# Side-chain swaps in a minibinder against a bacterial toxin

The target is a bacterial toxin.

Target sequence: MPAKGGGVRLTPRAEADLEEIWLYSFKTWSLEQADRYHTALVEAFRDLASGRKSGRAAEVRAGMFKYPVGSHMLYYRIAETGLIVIRILHRRMDVGLHL

Starting binder sequence: MSLEERVREILDREMEYARERGEGFVVLIFIRVKGRLIAAARAENLDAEGALAFLREQARYARTILEPGEARRVERVLRRLARLVRREARRRAR

Computed backbone of the complex, before any changes:
């Protein structure tokens, strides 16, 4: 099993990433789009935590995986406690500078 | 203290508590609620009915995806936030 209990935890930086994404989406598009995009990210977290979906190895770091959602890439690890979301970065960002 | 400041104070504390307990989905709900209520607080005209409807929807969602104890805690926080939204609406309408 990929994670005991199927839990999800975000690092403080990933929490900030998610807050910034929501506010940016609201300012750029709409309240409905911001909410919809947030839901898509949360569902990806659930799918990855449960093992229903799997990302690819992130060559930057051993044991780190990446999974695309919309315009962003989720960077995460799997631990005994569940999914640990490390960062949520725009797909065009330089990974080495932000990880 | 402004509505935005009160919302941040409450939710940052609740998110810290949830984080310490490993309640990741609780944290995710509060991030969404925080963004929505901050956006509402910053609007020239407060859409209190929309914000309150959103809070009710999040309470229903919490009951669906969280363990009962987690859901009850989330619901208590959402009710507190609803009171703040209603108070702010009254202030702006005076």
């Amino acid at each position: 099993m990929p994670a005991k209990g199927g839990g999800v935890r975000l690092t403080p930086r990933a929490e900030a990433d998610l807050e910034e994404i929501w506010l940016y989406s609201f300012k750029t598009w709409s309240l409905e789009q911001a909410d919809r995009y947030h839901t898509a990210l949360v569902e990806a977290f659930r799918d990855l935590a449960s093992g229903r979906k799997s990302g690819r190895a992130a060559e930057v770091r051993a044991g780190m995986f990446k999974y695309p959602v919309g315009s962003h890439m989720l960077y995460y690890r799997i631990a005994e406690t569940g999914l640990i979301v490390i960062r949520i970065l725009h797909r065009r960002m330089d990974v080495g500078l932000h990880l | 203290m402004s509505l935005e400041e009160r919302v941040r104070e409450i939710l940052d504390r609740e998110m810290e508590y949830a984080r310490e307990r490993g309640e990741g989905f609780v944290v995710l709900i509060f991030i969404r609620v925080k963004g929505r209520l901050i956006a509402a607080a910053r609007a020239e005209n407060l859409d209190a009915e929309g914000a309150l409807a959103f809070l009710r929807e999040q309470a229903r969602y919490a009951r669906t995806i969280l363990e009962p104890g987690e859901a009850r805690r989330v619901e208590r926080v959402l009710r507190r936030l609803a009171r703040l939204v209603r108070r702010e609406a009254r202030r702006r309408a005076r």

All structures and binding outcomes here are predictions from modelled interfaces, not measurements.

## 1. Positions 24, 31 and 39

The starting binder is the first reference. This variant puts serine in place of Gly24, leucine in place of Ile31 and serine in place of Ala39. On the target, the glycine hydrogen-bonds to Val8, backbone to backbone, the isoleucine touches Glu15, Leu18, Glu19 and His38, and the alanine meets Trp22 and Phe26.

Predicted affinity falls sharply. No reliable pose emerges, so contacts cannot show which swap is responsible.

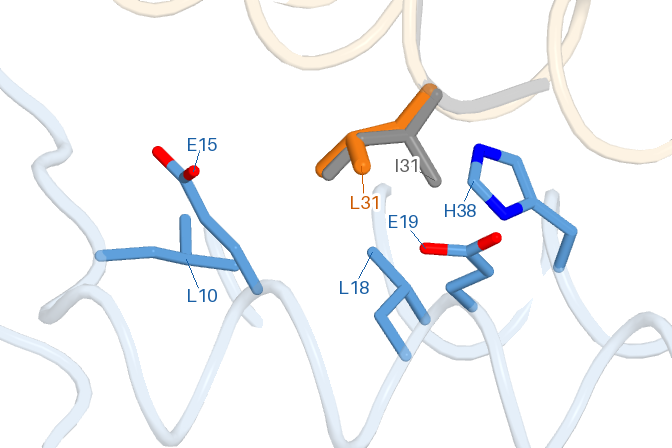
Leucine (orange) in place of Ile31 (gray), with target residues including Leu18, Glu19 and His38 in blue. Dashes in these pictures mark polar contacts in a single prediction; the text goes by what most predictions agree on, which may be fewer bonds.

## 2. Positions 25 and 28

The binder takes aspartate in place of Phe25 and serine in place of Leu28. The phenylalanine rests against target Val8 and Arg46, and the leucine against target Leu10, Val42 and Phe45.

The variant is predicted to bind worse. Asp25 forms a salt bridge with target Arg46, while Ser28 keeps only a backbone hydrogen bond to target His38. The new charge pair probably cannot repay the lost hydrophobic contact.

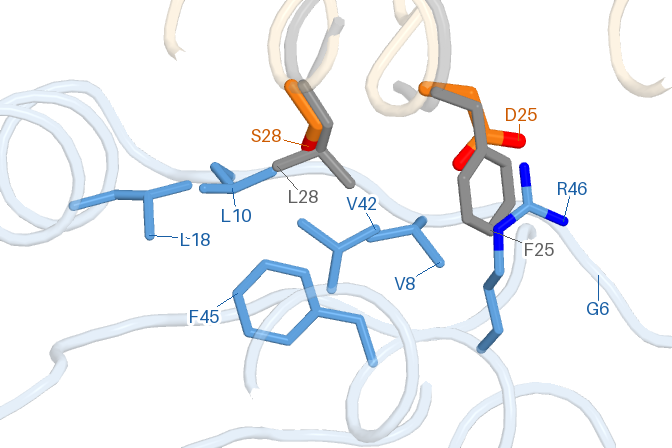
Aspartate in place of Phe25 and serine in place of Leu28, near target Val8, Leu10, Val42, Phe45 and Arg46.

## 3. Positions 19 and 22

Tyrosine stands in place of Arg19, which salt-bridges target Glu15 and hydrogen-bonds through its backbone to target Arg9. Methionine stands in place of Gly22, a loop residue that only grazes the target.

Predicted affinity falls. Both new side chains lean on target Arg9, the tyrosine with a hydrogen bond, and the methionine also reaches target Thr81. The salt bridge is gone and the loop may miss glycine's flexibility, but neither effect is isolated.

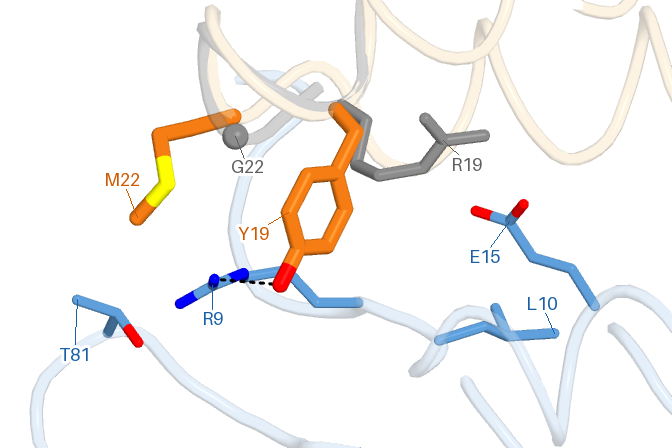
Tyrosine in place of Arg19 and methionine in place of Gly22, near target Arg9, Glu15 and Thr81.

## 4. Positions 36 and 43

The swaps are histidine in place of Arg36, which lies against target Trp22 and Leu31, and methionine in place of Ala43, a loop residue with no lasting target contact.

Predicted affinity rises, and this variant becomes the reference. His36 still touches target Leu31 and adds a hydrogen bond to target Asp35, while Met43 reaches target Phe26. On the binder's third helix, Tyr61 and Ile65 engage target Glu43 and Arg46, respectively. Either the added polar bond or the covering of an aromatic ring could contribute.

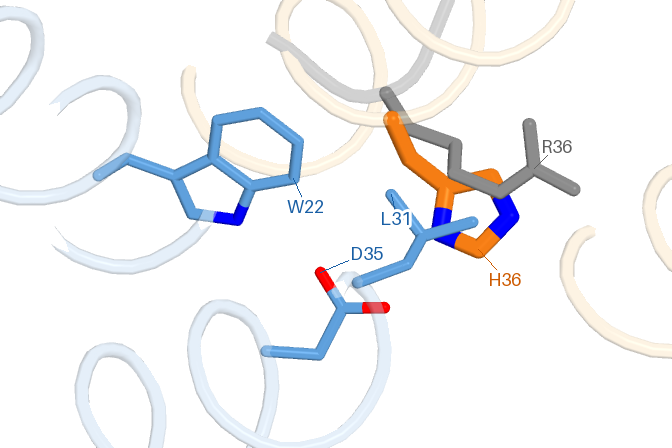
Histidine in place of Arg36, with target Trp22, Leu31 and Asp35.

## 5. Positions 19, 25 and 61

This variant has valine in place of Arg19, tyrosine in place of Phe25 and glutamine in place of Tyr61. On the target, the old arginine pairs with Glu15, the phenylalanine touches Gly7, Val8, Val42 and Arg46, and the old tyrosine hydrogen-bonds to Glu43.

It is predicted to bind better, and all three swaps enter the reference. Val19 sits against target Pro12 and Glu15, while Gln61 finds no lasting partner. Tyr25 stays on target Val8 and Arg46 and hydrogen-bonds to the backbone of target Gly6. Its hydroxyl may help secure that glycine-rich loop, although the credit cannot be divided.

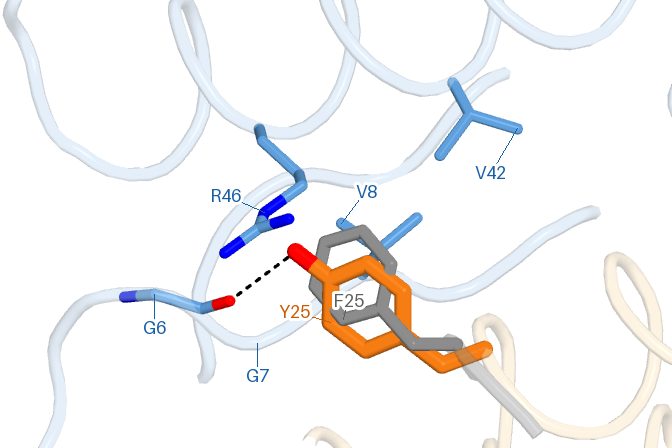
Tyrosine in place of Phe25, beside target Gly6, Gly7, Val8 and Arg46.

## 6. Positions 25 and 35

Phenylalanine goes in place of Tyr25, the partner of target Gly6, and glutamine in place of Gly35, which just brushes target Trp22.

Predicted affinity falls steeply. Gln35 touches target Glu19 and Trp22 and bonds to the glutamate's backbone. Phe25 keeps ring contacts but cannot bond to target Gly6, and binder Val19 loses its partners. The missing hydroxyl is a plausible cause, though the added bulk at position 35 may share the blame.

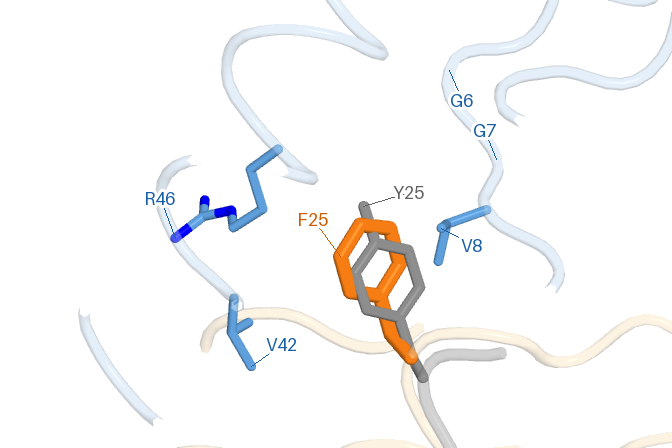
Phenylalanine in place of Tyr25, with target Gly6, Val8, Val42 and Arg46.

## 7. Positions 19 and 25

Two starting residues return: arginine in place of Val19, which touches target Pro12 and Glu15, and phenylalanine in place of Tyr25, which bonds to target Gly6.

The variant is predicted to bind far worse, and its placement on the target is too uncertain to yield contacts. The result suggests that the reference depends on Val19, Tyr25 or both.

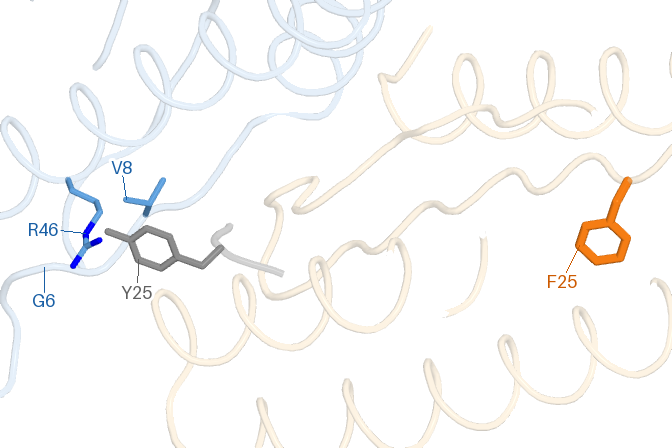
Phenylalanine in place of Tyr25, overlaid on the reference pose near target Gly6, Val8 and Arg46.

## 8. Positions 35 and 61

The binder receives glutamine in place of Gly35, at the edge of target Trp22, and tyrosine in place of Gln61, which has no regular partner.

Predicted affinity falls. Gln35 again meets target Glu19 and Trp22, and Tyr61 bonds to target Glu43, while binder Val19 disengages. Both variants with Gln35 lose ground despite its added contacts, so a side chain here may disturb how the second helix sits.

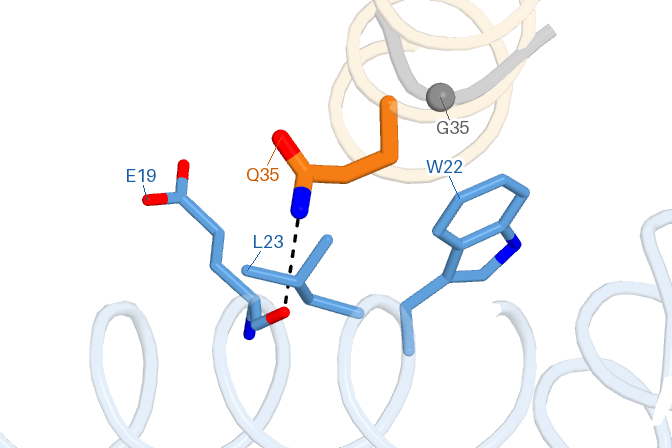
Glutamine in place of Gly35, with target Glu19, Trp22 and Leu23.

## 9. Positions 19, 24 and 32

The swaps are arginine in place of Val19, aspartate in place of Gly24 and alanine in place of Arg32. On the target, the valine touches Pro12 and Glu15, and the glycine bonds to Val8. The old arginine lies along target Trp22 and His38, with a salt bridge to target Asp35 and a hydrogen bond to target Thr39.

A large fall in predicted affinity follows. Arg19 pairs with target Glu15 again, but Ala32 retains only target His38. Asp24 presses against target Val8 and Arg9 and still bonds to the valine, though no longer backbone to backbone. It may obstruct the close approach that glycine allows.

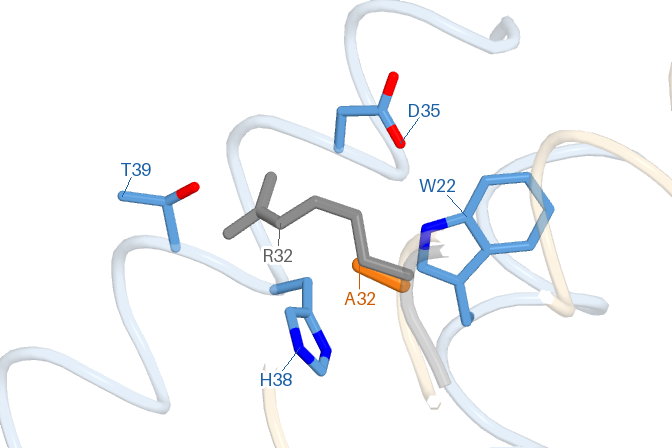
Alanine in place of Arg32, with target Trp22, Asp35, His38 and Thr39.

## 10. Positions 25, 27 and 32

This variant carries isoleucine in place of Tyr25, glutamate in place of Val27 and glutamine in place of Arg32. On the target, the tyrosine bonds to Gly6, the valine touches Leu10 and Glu15, and the arginine pairs with Asp35.

It is predicted to bind much worse. Ile25 lacks the bond to the target loop, Glu27 brings negative charge close to target Glu15, and Gln32 holds target Asp35 by a hydrogen bond without the salt bridge. Charge repulsion and the lost loop bond are likely contributors.

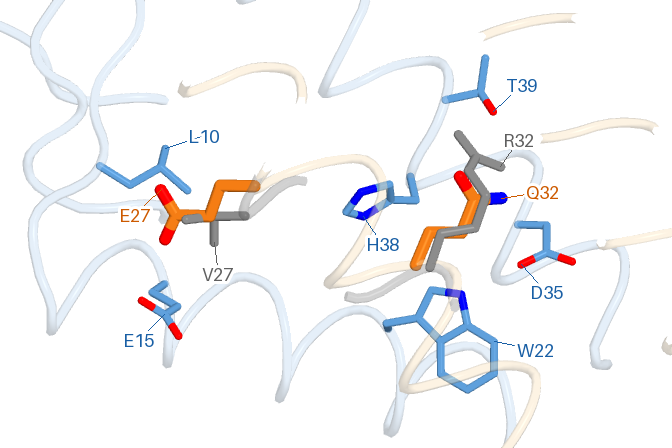
Glutamate in place of Val27 and glutamine in place of Arg32, near target Leu10, Glu15, Asp35 and His38.

## 11. Positions 23, 24 and 28

Aspartate comes in place of Glu23, serine in place of Gly24 and arginine in place of Leu28. The glutamate hardly reaches target Val8, the glycine bonds to that residue's backbone, and the leucine nestles among target Leu10, Val42 and Phe45.

Predicted affinity falls sharply, and the model settles on no dependable pose. Burying arginine's charge in a hydrophobic patch is probably costly, and Ser24 may add crowding.

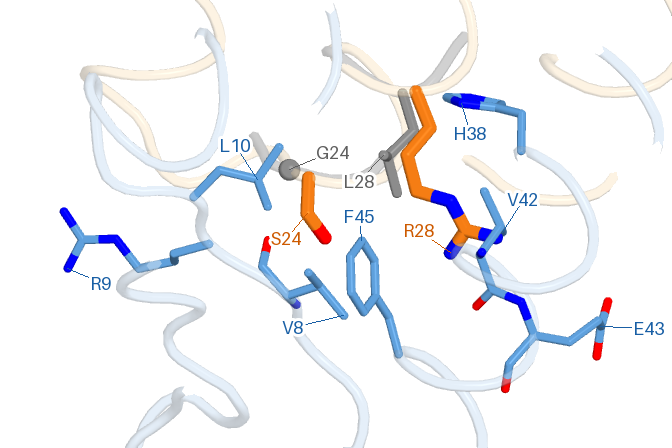
Serine in place of Gly24 and arginine in place of Leu28, overlaid on the reference pose near target Val8, Leu10, Val42 and Phe45.

## 12. Positions 25 and 61

The binder has phenylalanine in place of Tyr25, which bonds to target Gly6, and tyrosine in place of the unengaged Gln61.

This pairing is predicted to bind far worse. Tyr61 bonds to target Glu43, but Phe25 lacks the loop bond, and binder Val19 and Val27 lose contacts. Of the three pairings among Phe25, Gln35 and Tyr61, the two with Phe25 fare worst, which suggests that the Tyr25 hydroxyl matters.

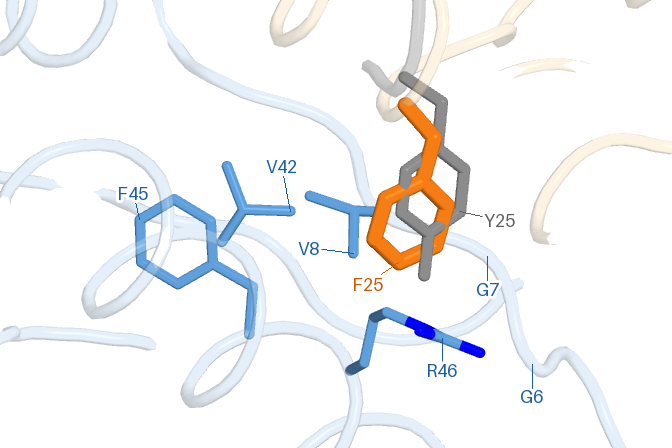
Phenylalanine in place of Tyr25, among target Gly6, Val8, Val42, Phe45 and Arg46.

## 13. Positions 25 and 32

Isoleucine sits in place of Tyr25, the link to target Gly6, and asparagine in place of Arg32, the link to target Asp35 and Thr39.

Predicted affinity falls by a wide margin. With no trustworthy pose, only chemistry offers a possible reason: isoleucine has neither ring nor hydroxyl, and asparagine may be poorly placed to satisfy its polar group.

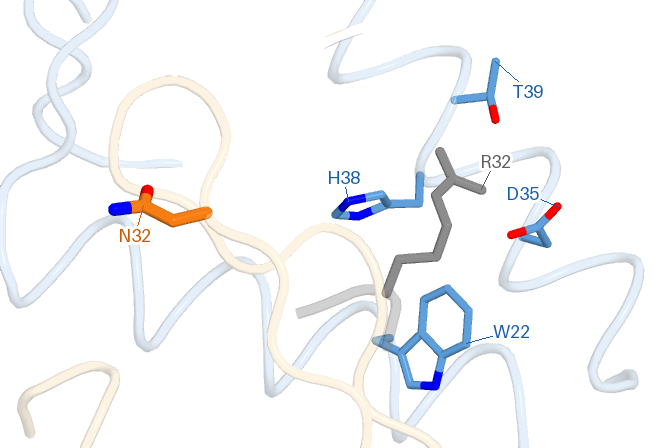
Asparagine in place of Arg32, overlaid on the reference pose with target Trp22, Asp35, His38 and Thr39.

## 14. Positions 19 and 32

The swaps are leucine in place of Val19, which touches target Pro12 and Glu15, and lysine in place of Arg32, which bonds to target Asp35 and Thr39.

Although both swaps are conservative, the variant is predicted to bind much worse, and its pose is unresolved. Leucine may fit differently, or lysine may fail to reproduce arginine's hydrogen-bond geometry.

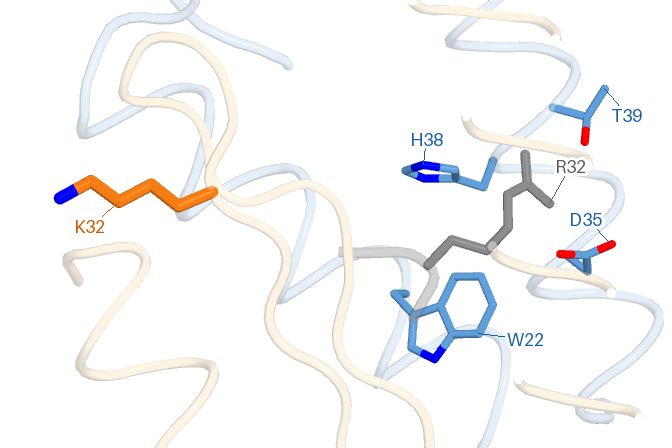
Lysine in place of Arg32, overlaid on the reference pose beside target Trp22, Asp35, His38 and Thr39.

## 15. Positions 31 and 34

Leucine goes in place of Ile31, which contacts target Leu18, Glu19 and His38, and threonine in place of Lys34, which salt-bridges target Glu19.

Predicted affinity falls, and the binder adopts a different pose. Leu31 now meets target Trp22, while Thr34 has no stable partner. Isoleucine's shape, lysine's charge or both may keep the helix in register.

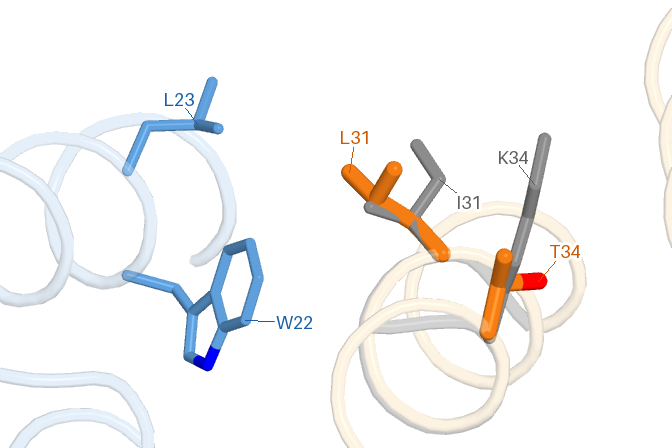
Leucine in place of Ile31 and threonine in place of Lys34, near target Trp22 and Leu23, with the reference overlaid on the variant's pose.

## 16. Positions 32 and 61

This variant has glycine in place of Arg32, which engages target Trp22, Asp35, His38 and Thr39, and tyrosine in place of Gln61, which makes no lasting contact.

Predicted affinity rises, and both swaps are kept. Gly32 hydrogen-bonds through its backbone to target His38. Tyr61 bonds to target Glu43 as before, but now also lies against it and target Val42. Binder Tyr25, His36 and Ala39 gain contacts, while Val19 loses its own. Removing the long arginine may let the binder settle closer, although neither swap is tested alone.

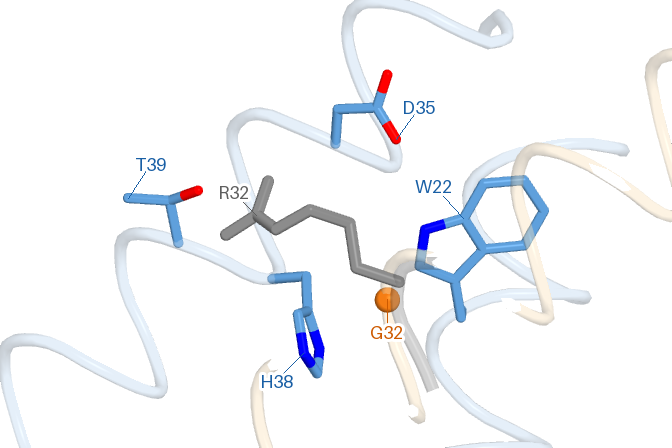
Glycine in place of Arg32, with target Trp22, Asp35, His38 and Thr39.

## What the predictions favor

Variant 16 is the best overall and is predicted to bind far better than the start. It carries Val19, Tyr25, Gly32, His36 and Met43, with the original Tyr61 restored.

Final binder sequence: MSLEERVREILDREMEYAVERGEGYVVLIFIGVKGHLIAAARMENLDAEGALAFLREQARYARTILEPGEARRVERVLRRLARLVRREARRRAR

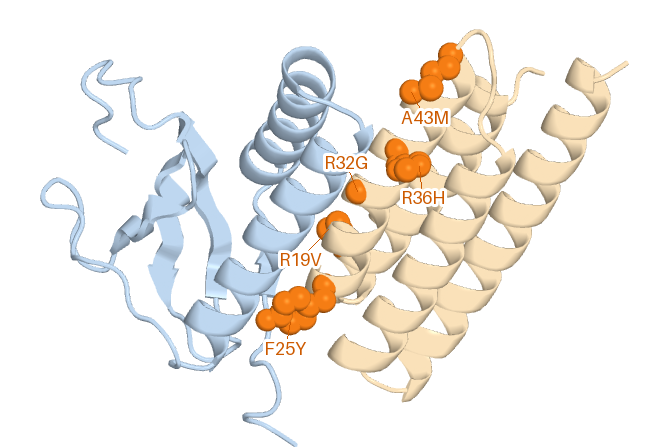
The final complex, with the target pale blue, the binder pale orange and side chains that differ from the start as orange spheres.

The binder's second helix carries most of the modelled interface. Against the target's Gly5 to Val8 stretch, the predictions favor glycine at position 24 for backbone pairing and tyrosine at 25 for both ring contact and hydrogen bonding. They favor hydrophobic Val27, Leu28 and Ile31 over the surface formed by target Leu10, Leu18, Val42 and Phe45. Polar partners include binder Lys34 for target Glu19 and binder His36 for target Asp35. Small Ala39 and the longer loop residue Met43 cover the target's aromatic Trp22 and Phe26 patch.

On the third helix, binder Phe54, Tyr61 and Ile65 meet target Asp35, Glu43 and Arg46, respectively. Restoring Tyr61 is favored only alongside Gly32, whereas alanine, glutamine, asparagine and lysine at 32 all appear in variants predicted to bind far worse.

Because every swap comes with others, individual preferences remain inferences. Taken together, the predictions argue against side chains at binder positions 24 and 35, loss of the tyrosine at 25, negative charge at 27, and polar or charged residues at 28.